The target was a rhodanese-related sulfurtransferase from Actinomycetota.

Target sequence: MDSRPAIDRVLDESREGMRRTQVGELLALVDAGALVVDTRPVEQRERDGELPGALVVDRNVLEWRLDPTSPNRLDVADDPDRVVVVVCNEGYSSSLAAESLRRLGLRNATDLEGGFQAWLSVQPGSGTSRS

Starting minibinder: DFLRRFKNKEDVRRAIEELLAQAPRLPERLTVALEVARERLDEDEPDDPIVLAILAAAHRYLRRQ

Predicted structure:
Amino acid sequence: MDSRPAIDRVLDESREGMRRTQVGELLALVDAGALVVDTRPVEQRERDGELPGALVVDRNVLEWRLDPTSPNRLDVADDPDRVVVVVCNEGYSSSLAAESLRRLGLRNATDLEGGFQAWLSVQPGSGTSRS
Amino acid sequence: DFLRRFKNKEDVRRAIEELLAQAPRLPERLTVALEVARERLDEDEPDDPIVLAILAAAHRYLRRQ
């Protein structure tokens, strides 16, 4: 009997061959023109703050907004080779989302290891809980 | 063209080291990203788009007037 949850195997598979972004790289990637995409719902963003330089995109429509061939794409989602970094709260659902984008042909899509919380934990004045 | 410059890890290491030698002229976010790239060099492909994006951003920053 397999004692490991199936979702953990799926996460490992999604991350295979993915260079996950570390928090220290994130703002440099914004400078470099990467699409850093925050999928956190509004309640989490209001509670914990915004991610500087990120685009806010609802996870439920993410693929349509980032697919360069979709009529519903964002204007900035015009280059299938651009680096995309998906950010969720703790770096789990973003791995699944990044894999979904890679399956669309966004070969440089990845996610932020540890999610928004990891990024927040290394900011000046971090360590304050807000919820 | 930019991708053709980095065919092996030694090319990437040299670029990182040359940029870090100019770290006093770089903002902290670029210096930190270069240090992460240096630490992960053995794990990364030499043409990894994240690494190349960071190198390009740092290079572009230093060329501003």

All the structures and effects on binding described here came from computational prediction, not from laboratory measurement.

## Variant 1: L30Q/I50Y

L30Q/I50Y ranked far lower than the starting design, the first parent. In that parent, L30 on helix 2 lay against target A28, while I50 on helix 3 nestled among target R19, L29 and V83. The variant could not be placed reliably on the target. Glutamine is a polar partner for an alanine methyl group, and tyrosine may be too large for the isoleucine's space, so either mutation could have been responsible.

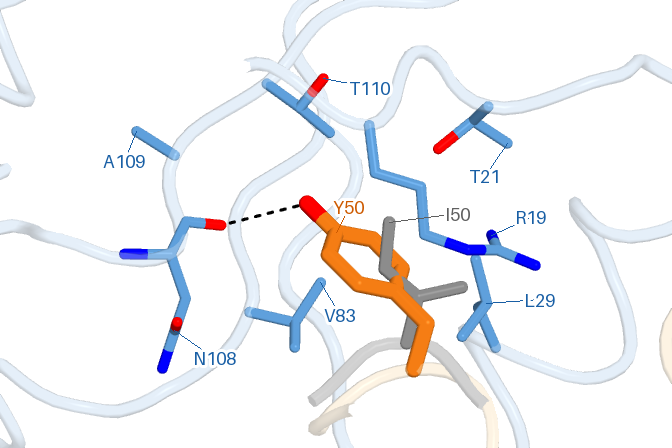
Binder I50Y near target R19, L29 and V83, with the old side chain in gray, the new one in orange and target residues in blue. Each close-up shows one of several predicted models, with close polar atoms joined by dashes; only those that persist from model to model count as bonds in the text.

## Variant 2: R40V/P49K

With R40V/P49K, predicted binding was greatly reduced. Binder R40, on helix 2, had rested against target R19 despite their like charges and hydrogen-bonded to the backbone of target R20. Binder P49, on helix 3, had touched target N108. No dependable binding mode remained. A valine side chain cannot make that hydrogen bond, and lysine replaces a rigid ring with a flexible, positive chain, plausibly unwelcome near target R19.

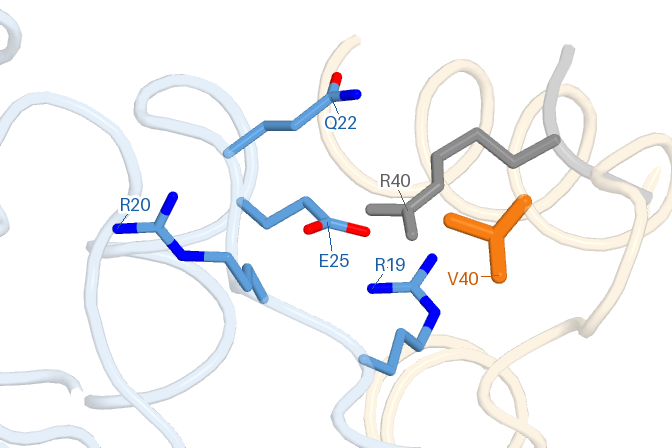
Binder R40V overlaid on the parent's pose, beside target R19, R20, Q22 and E25.

## Variant 3: R29M/I50M

The double methionine variant R29M/I50M ranked well below the parent. R29 on binder helix 2 had formed a salt bridge with target D31 and leaned on target L27. Methionine offers a long chain but no charge for that pairing. At binder position 50 it stays hydrophobic but lacks isoleucine's branch, which may matter against target L29 and V83. The variant's placement was too uncertain to check either idea.

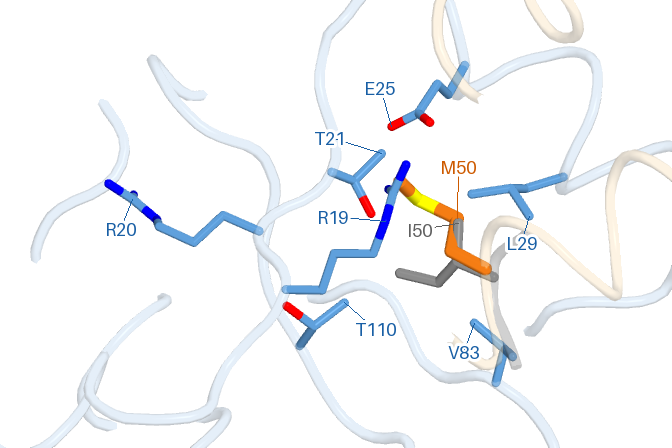
Binder I50M superimposed on the parent's pose, among target R19, L29 and V83.

## Variant 4: V36A/D48P

V36A/D48P sharply reduced predicted binding. The parent's V36, on helix 2, covered target Q22 and E25, and its D48, in the loop before helix 3, made a salt bridge with target R19. Alanine offers less surface, while proline removes the negative charge and restricts the backbone. Either loss might explain why no convincing complex emerged.

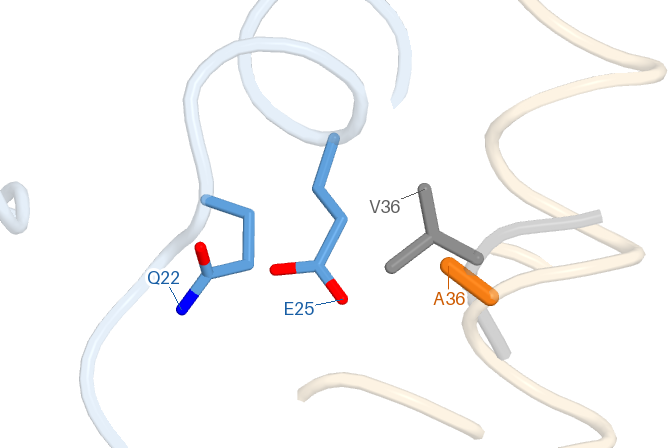
Binder V36A next to target Q22 and E25.

## Variant 5: L30E/R60E

Introducing two glutamates, L30E/R60E, gave a much lower rank. Binder L30 had supplied a nonpolar contact with target A28, whereas R60 on helix 3 only grazed target D31 and A32. The variant had no well-defined position on the target. Both mutations add negative charge around target D31, so repulsion is a reasonable guess, along with the loss of the leucine's packing.

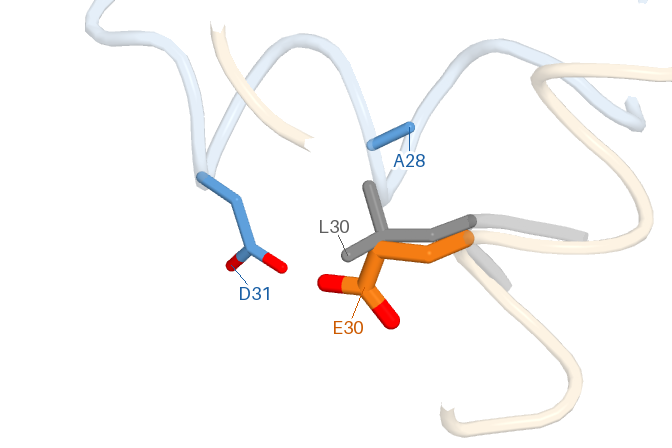
Binder L30E laid over the parent's pose, with target A28 and D31.

## Variant 6: R40L/I54V

Predicted binding fell steeply with R40L/I54V. In the parent, I54 on helix 3 sat against target E25 and L29, and valine, one carbon shorter, may not span both. Leucine at binder position 40 cannot replace the arginine's hydrogen bond to the backbone of target R20. Without a trustworthy model of the new complex, neither explanation could be confirmed.

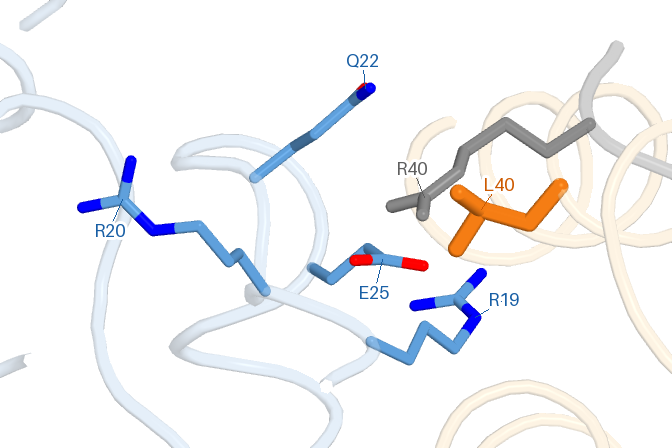
Binder R40L placed on the parent's pose, near target R19 and R20.

## Variant 7: L30G/D48P

L30G/D48P came out far lower in rank than the parent. Glycine removed the binder side chain that had met target A28, and it also tends to destabilize helices. Proline again took away the loop carboxylate that had paired with target R19. The binder found no reliable orientation, which could reflect missing contacts, a disturbed backbone or both.

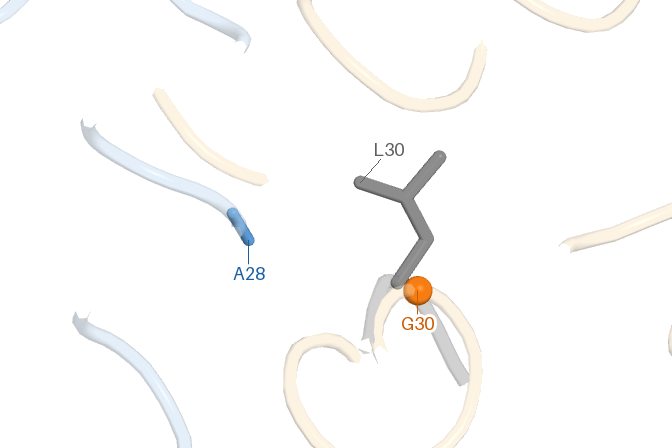
Binder L30G overlaid on the parent's pose, opposite target A28.

## Variant 8: D48L/I54V

For D48L/I54V, predicted binding was strongly reduced. Leucine spares the binder loop the constraints of proline, but it is equally unable to form a salt bridge with target R19. That points toward a role for the charge of D48, although I54V also trimmed the side chain facing target E25 and L29. The modelled complex was too uncertain to reveal any new contacts.

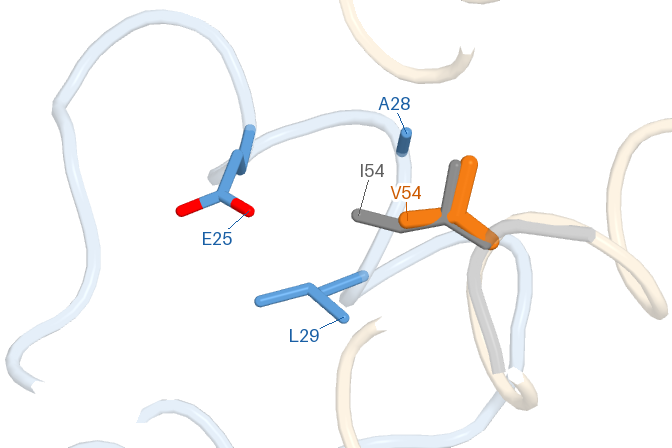
Binder I54V with target E25, A28 and L29.

## Variant 9: A33Y/P49I

A33Y/P49I ranked much lower than the parent, and the binder adopted a different pose. A33 on helix 2 had been against target E25, but Y33 lay on target D31 and A32. Binder P49 had contacted target N108, whereas I49 met target R19, L29 and V83, the patch held by I50 in the parent. Perhaps tyrosine did not fit the alanine's space, or the new isoleucine competed for that patch.

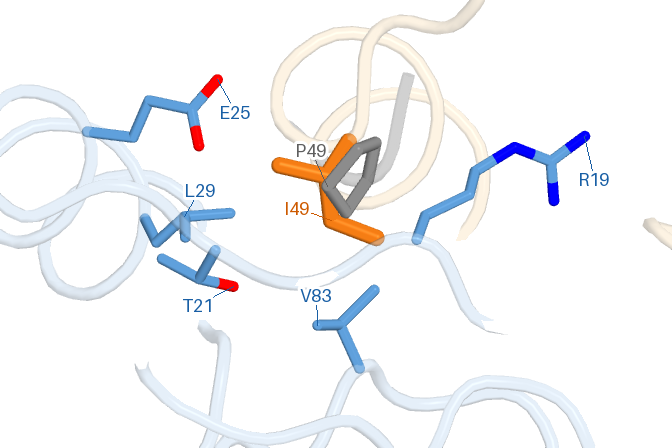
Binder P49I near target R19, L29 and V83, with the parent laid onto the new pose.

## Variant 10: V32Q/V51Y

V32Q/V51Y caused a large reduction in predicted binding. On binder helix 2, V32 had covered target G24, which Q32 hardly reached. On helix 3, Y51 pressed against target R19, which V51 had only brushed. Binder A33 gained a backbone-to-backbone hydrogen bond with target G24, but binder D48 lost its salt bridge to target R19 and binder I54 came away from target L29. The new contacts apparently did not make up for the lost ones.

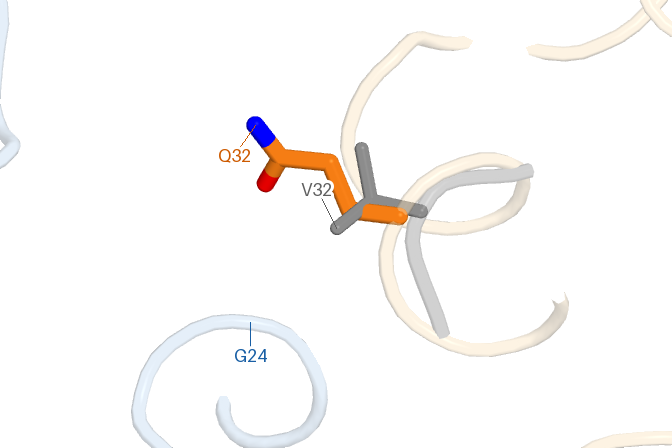
Binder V32Q beside target G24.

## Variant 11: R40L/I54M

The rank was far lower for R40L/I54M, and no credible bound arrangement was found. Methionine is longer and more flexible than the isoleucine that had rested on target E25 and L29, and might fit them less neatly. However, this variant shared R40L with variant 6, so losing the arginine's contacts with target R19 and R20 could account for both results.

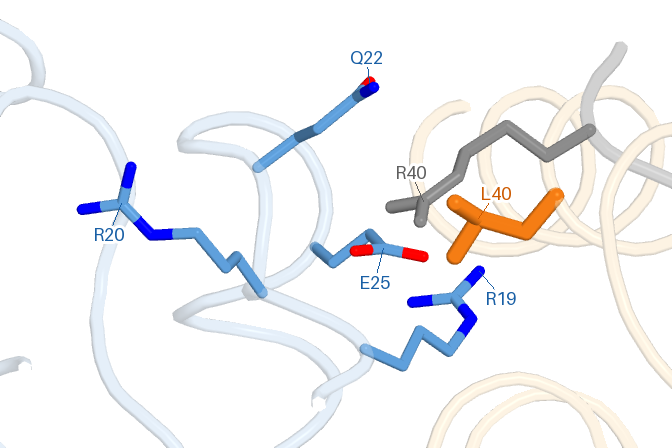
Binder R40L superimposed on the parent's pose, with target R19, R20, Q22 and E25.

## Variant 12: V32D/V51I

V32D/V51I reduced predicted binding, though less drastically than the earlier variants. Binder D32 kept only a marginal contact with target G24, while I51, like the valine before it, just skimmed target R19. Glycine has no side chain and leaves backbone surface that valine can cover. An aspartate, which prefers water, probably does that poorly, but its effect was not isolated.

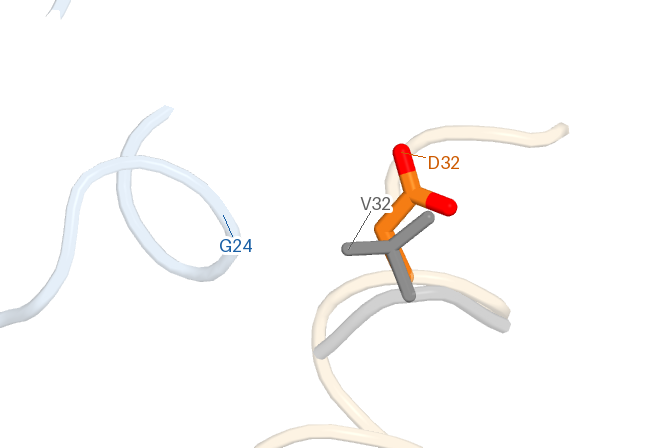
Binder V32D facing target G24.

## Variant 13: V36T/D48P

V36T/D48P ranked far below the parent. Threonine roughly preserves the shape of the valine that had contacted target Q22 and E25, exchanging a methyl group for a hydroxyl. Even with this mild partner, D48P came with an unresolved binding mode. Losing the salt bridge to target R19 was thus a recurring suspect, although binder D48 was never mutated alone.

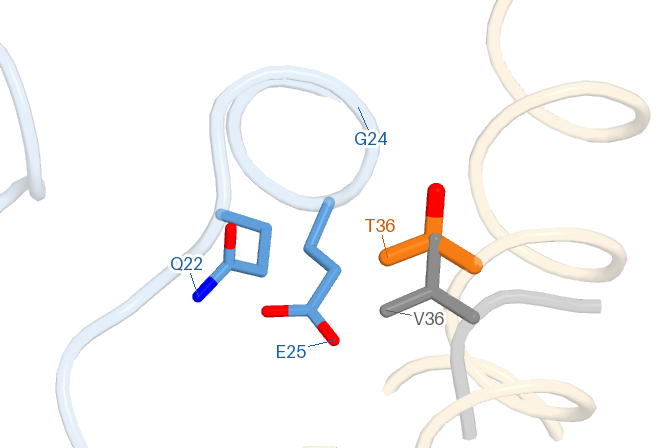
Binder V36T near target Q22, G24 and E25.

## Variant 14: V51Q/A53L

With V51Q/A53L, predicted binding was greatly improved, and this variant became the parent. On binder helix 3, A53 had scarcely reached target L29 and A32, whereas L53 settled against both and against target V83. Q51 made no consistent target contact, giving up the valine's faint one with target R19.

Binder R40 lost its hydrogen bond to target R20, and D44 in the binder loop stopped packing against target R19 while keeping its salt bridge. Fuller coverage of the hydrophobic patch may have helped, but so may a polar, helix-friendly glutamine at position 51.

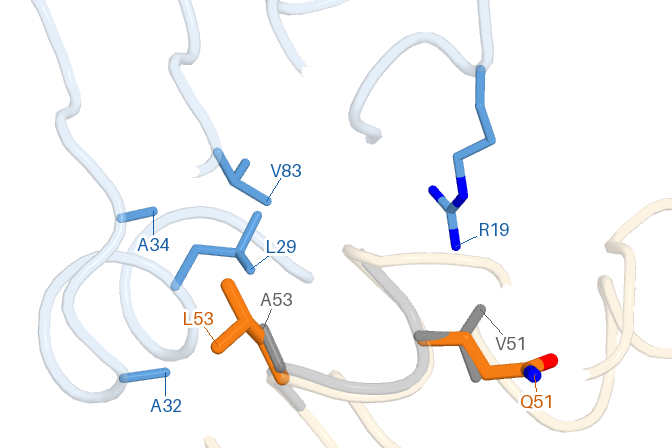
Binder V51Q/A53L with target R19, L29, A32 and V83.

## Variant 15: D44Q/R60I

Against the new parent, D44Q/R60I ranked much lower. Glutamine cannot reproduce the salt bridge from binder D44 to target R19, and isoleucine replaced an arginine that lightly touched target A32. The complex could no longer be modelled with confidence. The lost charge pair is the more obvious explanation, yet binder R60 may have mattered more than its slight contact suggested.

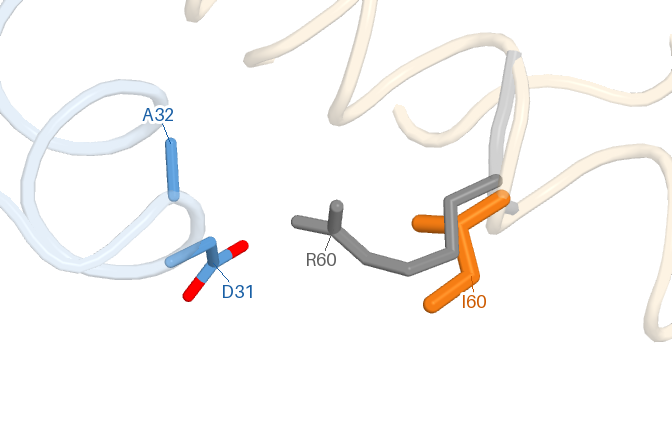
Binder R60I laid over the parent's pose, next to target D31 and A32.

## Variant 16: V32T/L53M

V32T/L53M left predicted binding essentially unchanged, so the parent was kept. Binder T32 still covered target G24, unlike glutamine or aspartate earlier, suggesting that a compact, beta-branched shape suits this spot. Binder M53 retained the leucine's contacts with target L29, A32 and V83 and extended to target G33 and A34. The wider footprint brought no net gain in this pairing.

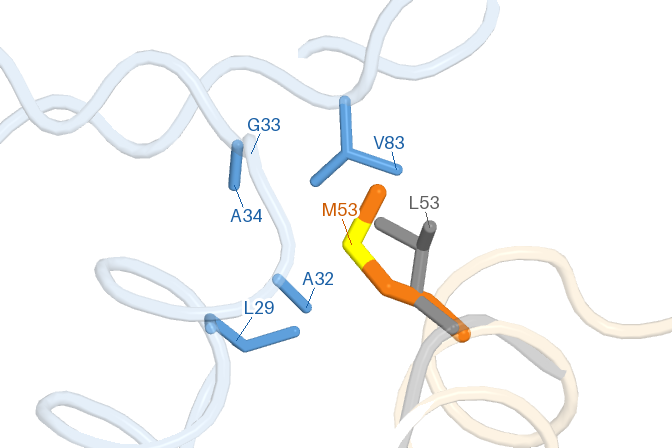
Binder L53M among target L29, A32, G33, A34 and V83.

## Variant 17: L30E/I54V

Predicted binding was heavily reduced by L30E/I54V. Where binder L30 had lain on target A28, E30 put a negative charge close to target D31. Binder V54 still reached target L29 but no longer target E25. Binder D44 regained its packing against target R19, evidently without compensating. Repulsion and thinner packing are both plausible causes, in line with variants 5, 6 and 8.

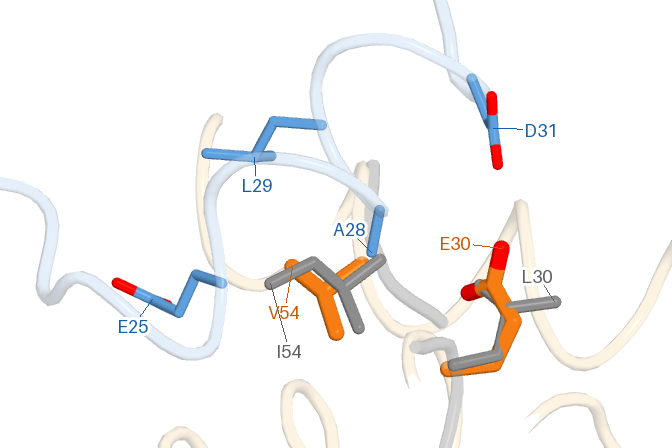
Binder L30E/I54V with target E25, A28, L29 and D31.

## Variant 18: A37I/L53A

A37I/L53A ranked higher than the parent and was carried forward. On binder helix 2, A37 had made no consistent target contact, and I37 just brushed target R19 and E25. Returning binder position 53 to alanine gave up target V83 and left only glancing contact with target L29 and A32.

These contacts do not explain the improvement. The isoleucine might help support neighboring interface residues, but that is conjecture. Leucine 53 was dispensable in this background, a reason not to credit it alone for variant 14.

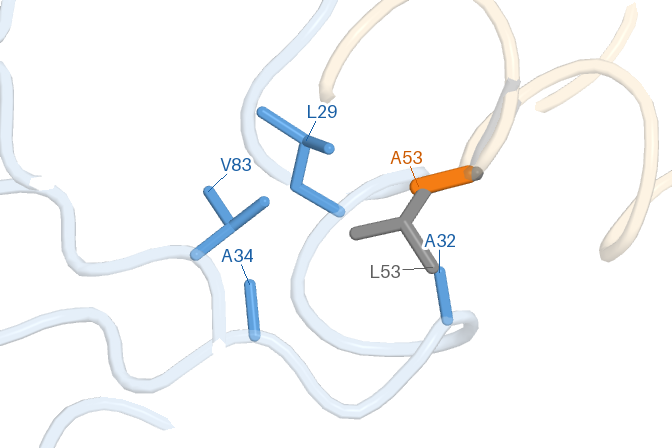
Binder L53A beside target L29, A32, A34 and V83.

## The resulting design

The best design overall was: DFLRRFKNKEDVRRAIEELLAQAPRLPERLTVALEVIRERLDEDEPDDPIQLAILAAAHRYLRRQ

It differed from the start only by A37I/V51Q, ranked far higher and had a confidently predicted interface. Neither new side chain was a major contact. In this complex, binder D44 and D48 both packed against target R19 and formed salt bridges with it, and binder R60 hydrogen-bonded to the backbone of target D31.

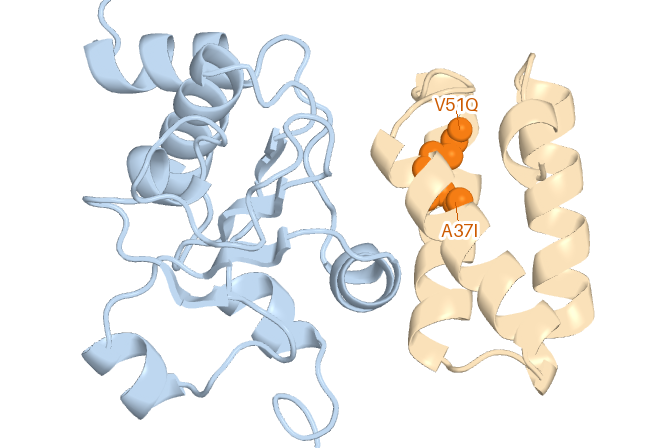
The final complex, with the target in pale blue, the binder in pale orange and the A37I/V51Q side chains as orange spheres.

## What this target wants

The predictions favor a binder that covers the target helix from G24 to A32 with closely fitting nonpolar side chains. On binder helix 2, that means L30 against target A28, valine or threonine at 32 over target G24, and V36 against target Q22, G24 and E25. On helix 3, it means P49 at target N108, I50 among target R19, L29 and V83, I54 across target E25 and L29, and a small A57 at target A32.

Around that core, they favor complementary charges: binder D44 and D48 for target R19, and binder R29 and R60 near target D31. Binder R40 also appears worth keeping despite its proximity to target R19. At the margins, the best-ranked combination was isoleucine at binder position 37 with glutamine at 51, while position 53 accommodated alanine, leucine or methionine.

Because mutations came in pairs, the warnings about single positions are inferences. The predictions argue against removing the binder's salt-bridging charges, putting an acid at 30 or 60, using glutamine or aspartate at 32, reshaping the isoleucines at 50 and 54, or introducing a bulky tyrosine at 33, 50 or 51.